Q: What is the starting design, and how does it sit on its target?

A: It is a nanobody, numbered sequentially along its chain, with no reliable predicted placement on the target, a DUF3791 domain-containing protein from Methanomethylophilus alvi. Every structure and binding effect here comes from computation, not experiment.

Target: MTELNPKKVSEYVIAAFSEAHGMSVSDAREFIDRYGGTEYIERCYKSFAHMMAPDMVNTLRRHIEWAGGTCPPIVRTDI

Starting binder: QVQLQESGGGLVQPGGSLRLSCAASGTPIVFITMGWYRQAPGKERELVASIDSDDNIEYAESVEGRFTISRDNVKNTLYLQMNSLKPEDTAMYYCRDEDSGSWGQGTQVTVSS

Q: Does p.Val30Trp + p.Phe31Ser + p.Asp54Trp push affinity up or down?

A: Down, by prediction. These CDR1 and CDR2 swaps leave the binding mode uncertain, so contacts cannot explain the drop. The start remains the baseline.

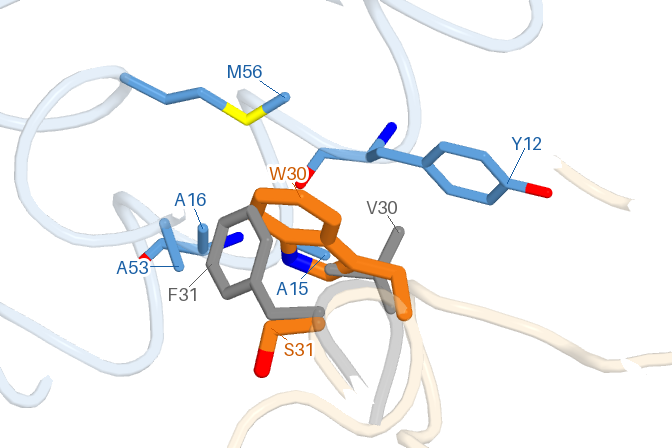
Overlay of p.Phe31Ser + p.Val30Trp near target Tyr12 and Met56, with old side chains gray, new ones orange and target residues blue. In every panel, a dashed line is a polar contact in that particular model; some don't hold up in repeat predictions, and the text doesn't count them.

Q: Claim: p.Gly26Leu + p.Phe31Gly + p.Asp54Asn binds about as well as the baseline. True or false?

A: False; it is predicted to bind worse. Again there is no dependable placement to interpret, and the swaps are discarded.

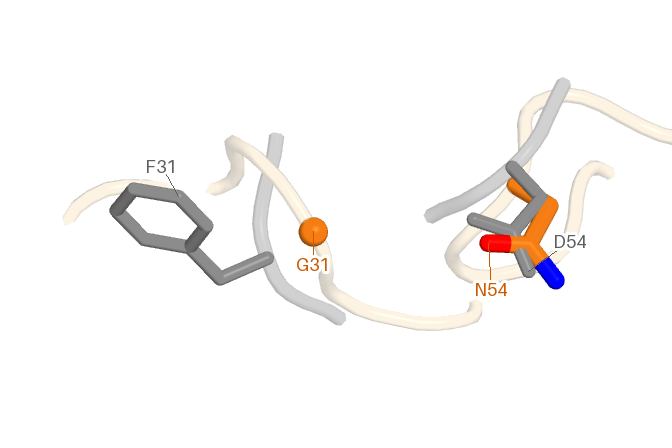
Overlay of p.Phe31Gly + p.Asp54Asn, with no target residue close enough to draw.

Q: Judge p.Gly26Tyr + p.Phe31Leu + p.Asp99Ala: does binding drop?

A: No, predicted binding climbs, and a defined interface appears. In CDR1, Leu31 nestles against target Lys8, Val9 and Tyr12, a helical patch offering nonpolar surface, while Tyr26 skims target Ala49 through Met52. In CDR3, Ala99 grazes target Thr2. No swap can take sole credit; all three enter the baseline.

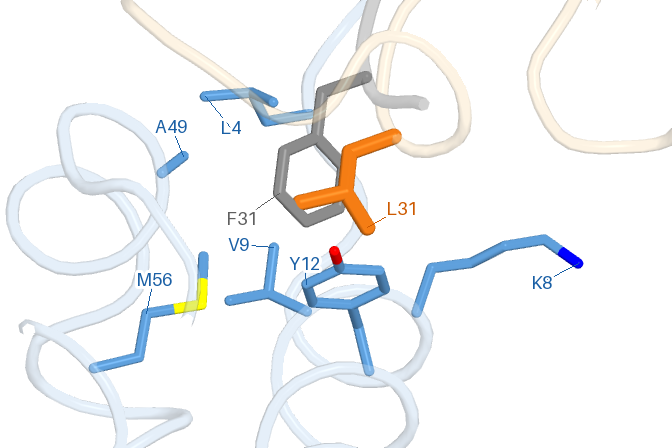
The swap p.Phe31Leu beside target Lys8, Val9 and Tyr12.

Q: Tell me whether p.Thr33Leu gains or loses affinity.

A: It gains greatly in the model and becomes the baseline. In CDR1, Thr33 only brushed target Thr2; Leu33 rests against target Met1 and Glu3 and forms a backbone-to-backbone hydrogen bond with Glu3. Binder Asp52 and Asn56 also meet Met1, and Asp52 hydrogen-bonds to Thr2's backbone. The larger hydrophobic side chain probably helps hold the target's N-terminus in place.

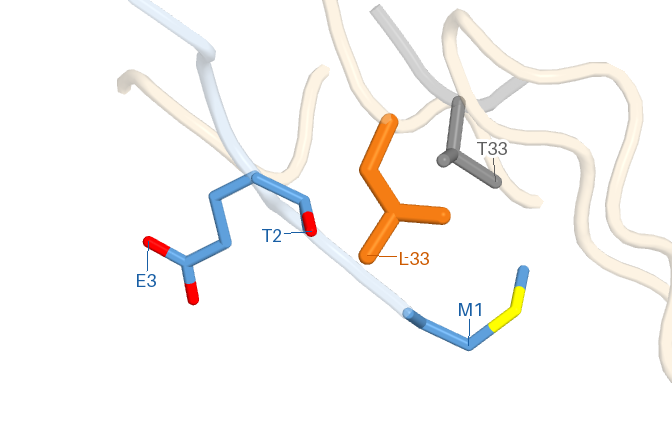
The swap p.Thr33Leu beside target Met1, Thr2 and Glu3.

Q: Which way does p.Pro28Leu move affinity?

A: Sharply down, as computed. CDR1's Pro28 lay against target Tyr12 and Met56; with leucine, the placement becomes uncertain. Both are nonpolar, so proline's compact ring or backbone restraint may be what matters. Proline stays.

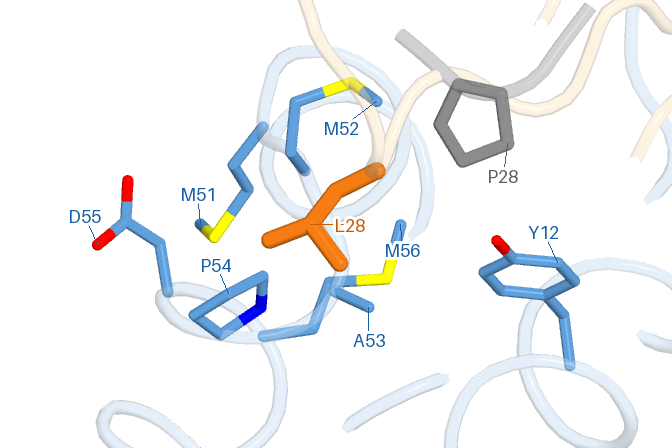
Overlay of p.Pro28Leu near target Tyr12 and Met56.

Q: True or false: p.Ile32Ser and the baseline bind about equally?

A: False; predicted binding is much worse, so isoleucine stays. Ile32 only grazed target Glu3 and Leu4, and serine still grazes Leu4. But neighboring Leu33 loses its Met1 and Glu3 contacts, hydrogen bond included, although binder Leu31 gains target Ala49 and Ala99 gains Leu4. Isoleucine's bulk may brace CDR1.

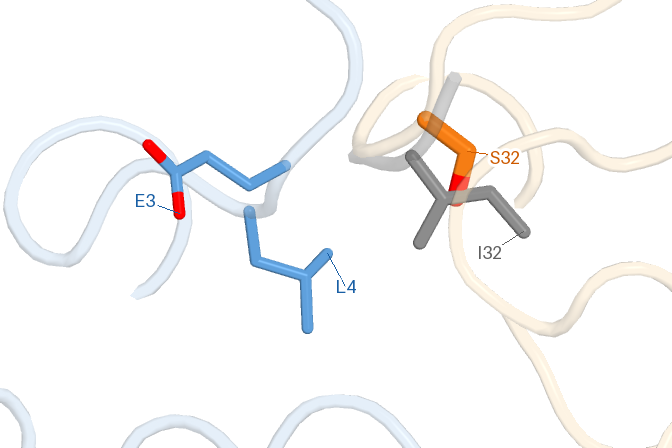
The swap p.Ile32Ser beside target Glu3 and Leu4.

Q: Does binding drop with p.Thr27Asp + p.Ser53Thr + p.Glu98Leu?

A: Yes, steeply, the model says, and none is kept. Binder Thr27 hydrogen-bonded to target Ala49's backbone, Ser53 leaned on target Lys8, and Glu98 brushed target Glu3. The variant has no trustworthy placement, and with all three CDRs changed, the cause is unresolved.

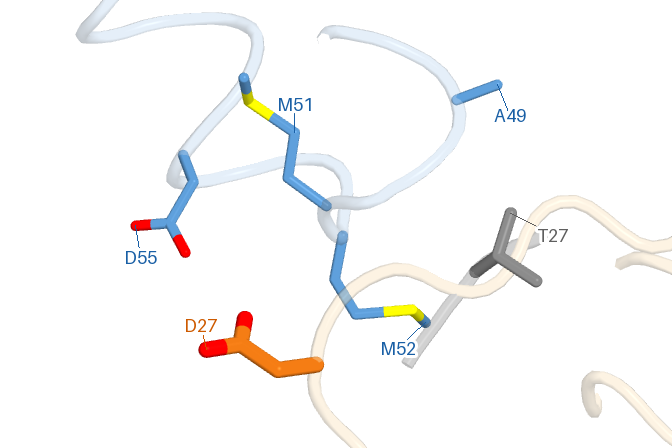
Overlay of p.Thr27Asp near target Ala49, Met51 and Met52.

Q: Does p.Tyr26Leu gain or lose affinity?

A: It loses heavily in the prediction, so tyrosine stays. Both residues merely skim target His50, Met51 and Met52, with leucine also brushing Ala49. Elsewhere, binder Asn76 gains target Met52, but Leu33 loses its packing and hydrogen bond with target Glu3, and binder Asn56 leaves Met1. Tyrosine may help position the loop indirectly.

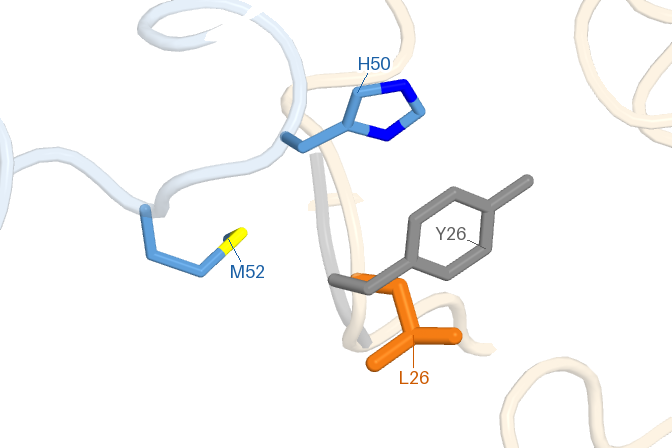
The swap p.Tyr26Leu beside target His50 and Met52.

Q: Would p.Thr27Tyr send affinity up or down?

A: Up, by prediction, making this the baseline. Threonine's hydrogen bond to target Ala49 gives way to a ring lying against target His50 and Met51, both good partners for an aromatic. Binder Ile32 now meets His50, Asp97 hydrogen-bonds to it, and Leu33 gains target Thr2. These additions apparently outweigh also losing binder Asp52's bond to Thr2 and Asn56's contact with Met1.

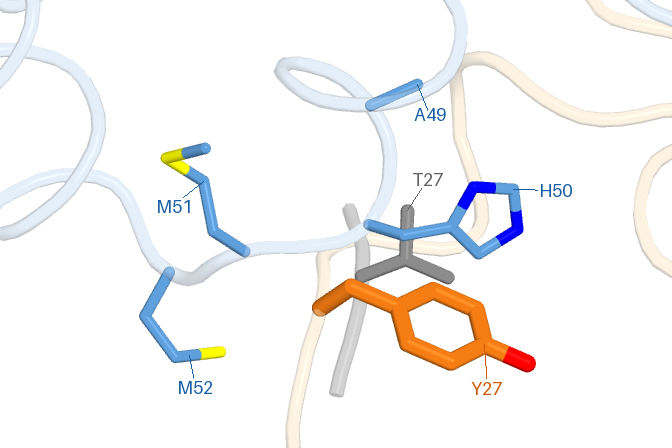
The swap p.Thr27Tyr beside target Ala49, His50 and Met51.

Q: Claim: p.Tyr26Gly + p.Tyr27Thr + p.Ala99Gly binds about like the baseline. True?

A: False; it is expected to bind far worse and is dropped. Gly26 still skims the same loop, and Thr27 trades the ring contacts for its old Ala49 bond. Ala99 sat against target Glu3 and Leu4, whereas glycine makes no lasting contact. Binder Ile32 loses His50, and Leu33 loses Thr2 and its Glu3 hydrogen bond. The swaps' separate effects are unknown.

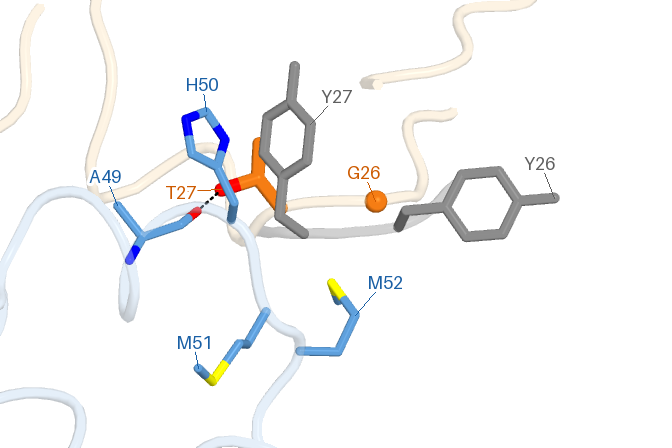
The swaps p.Tyr27Thr + p.Tyr26Gly beside target Ala49 through Met52.

Q: Judge p.Leu31Ile: does binding fall?

A: Yes, predicted binding plunges. Leucine fitted against target Lys8, Val9 and Tyr12; isoleucine yields no reliable placement. It is equally large but branches nearer the backbone, suggesting that shape matters here beyond hydrophobicity. Leucine stays.

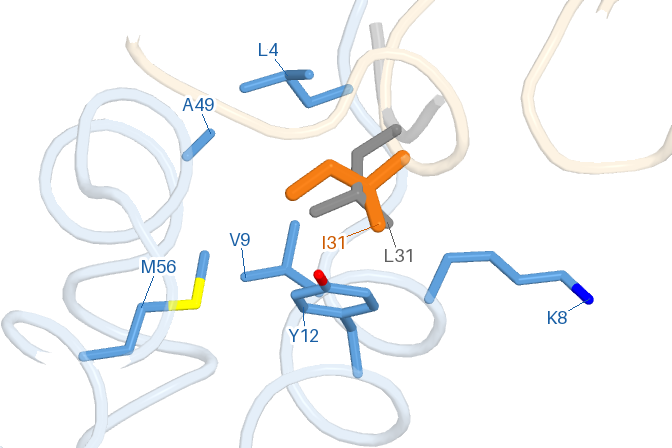
The swap p.Leu31Ile beside target Lys8, Val9 and Tyr12.

Q: Is affinity gained or lost with p.Tyr26Trp + p.Tyr27Asn + p.Asp54Val?

A: Lost, by a wide computed margin. The swaps enlarge residue 26, remove the ring against target His50 and Met51, and eliminate the charge behind CDR2 Asp54's salt bridge to target Lys8. Any could explain the now uncertain placement. The baseline stands.

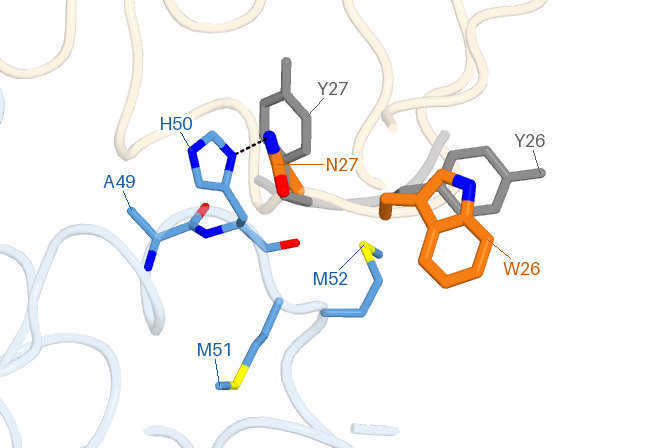
The swaps p.Tyr27Asn + p.Tyr26Trp beside target Ala49 through Met52.

Q: Does p.Val30Pro raise or lower affinity?

A: It lowers predicted affinity greatly. Val30 rested on target Tyr12; with proline, no dependable binding mode emerges. Proline restricts the backbone and lacks an amide hydrogen, which may distort CDR1. Valine stays.

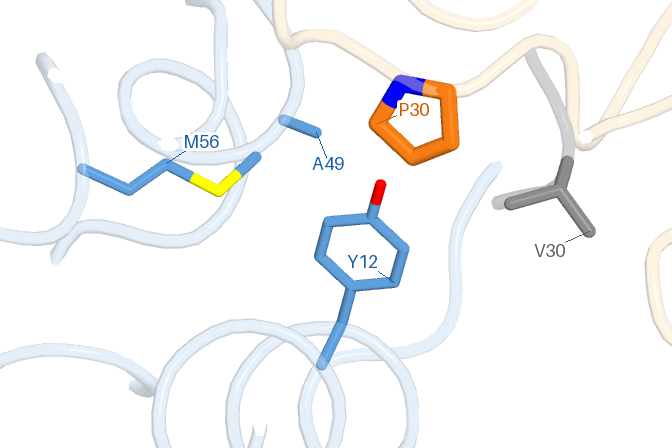
Overlay of p.Val30Pro near target Tyr12, Ala49 and Met56.

Q: True or false: p.Ile51Leu and the baseline bind about equally?

A: True, as modelled. Either side chain at this CDR2 position only grazes target Met1, so the interface probably depends little on its branching. The swap is not carried forward.

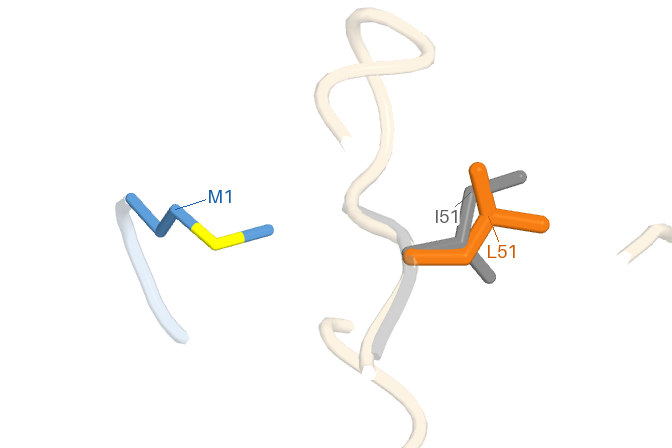
The swap p.Ile51Leu beside target Met1.

Q: Does binding drop with p.Tyr27Gln + p.Leu31Asp + p.Ser100Asp?

A: Yes, severely, in the prediction, and the placement becomes unreliable. Binder Tyr27 and CDR3's Ser100 both lay against target His50, and Leu31 against the helix. Burying a charge at position 31 is plausibly costly, though no swap is isolated. The baseline stands.

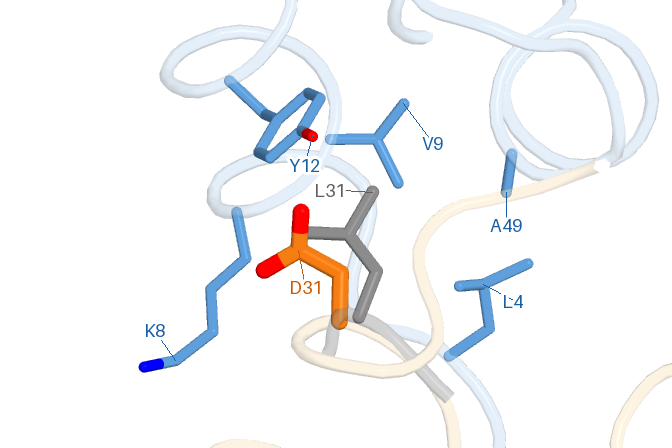
Overlay of p.Leu31Asp near target Lys8, Val9 and Tyr12.

Q: Tell me whether p.Tyr27His gains or loses affinity.

A: It loses much of its predicted affinity, along with a defined placement. The smaller, more polar ring may cover target His50 and Met51 poorly. Since threonine supported a defined interface through a backbone hydrogen bond, histidine perhaps manages neither role. Tyrosine stays.

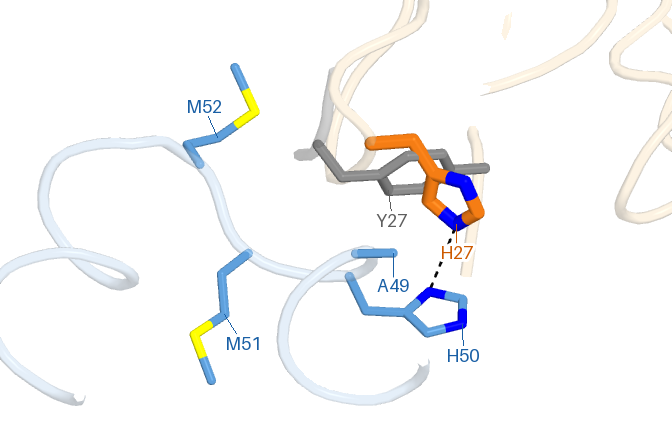
The swap p.Tyr27His beside target His50 and Met51.

Q: Which design is best overall?

A: The one carrying p.Gly26Tyr + p.Thr27Tyr + p.Phe31Leu + p.Thr33Leu + p.Asp99Ala, with a confidently modelled interface and far better predicted binding than the start.

Final binder: QVQLQESGGGLVQPGGSLRLSCAASYYPIVLILMGWYRQAPGKERELVASIDSDDNIEYAESVEGRFTISRDNVKNTLYLQMNSLKPEDTAMYYCRDEASGSWGQGTQVTVSS

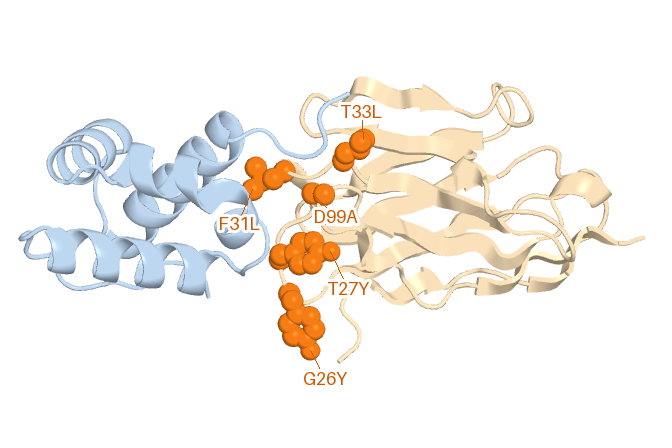
The whole final complex, target pale blue and binder pale orange, with side chains that differ from the start as orange spheres.

Q: What does this target want from a binder?

A: The predictions favor a largely hydrophobic CDR1 spanning three patches. Against the target's helices, they favor Leu31 on Lys8, Val9 and Tyr12, Val30 on Tyr12, and Pro28 on Tyr12 and Met56. At the target's His50 and Met51, they favor Tyr27's large ring, with binder Ile32, Ser100 and hydrogen-bonding Asp97 around His50. At the target's N-terminus, they favor Leu33 with its backbone bond to Glu3, accompanied by binder Asp52 and Glu58 on Met1 and small Ala99 on Glu3 and Leu4. Binder Asp54 pairs with target Lys8, though its worth is never isolated.

They disfavor leucine at binder positions 26 or 28, histidine at 27, proline at 30, isoleucine at 31 and serine at 32. Even lightly touching Tyr26 and Ile32 are worth keeping, since replacing either costs Leu33 its modelled hydrogen bond.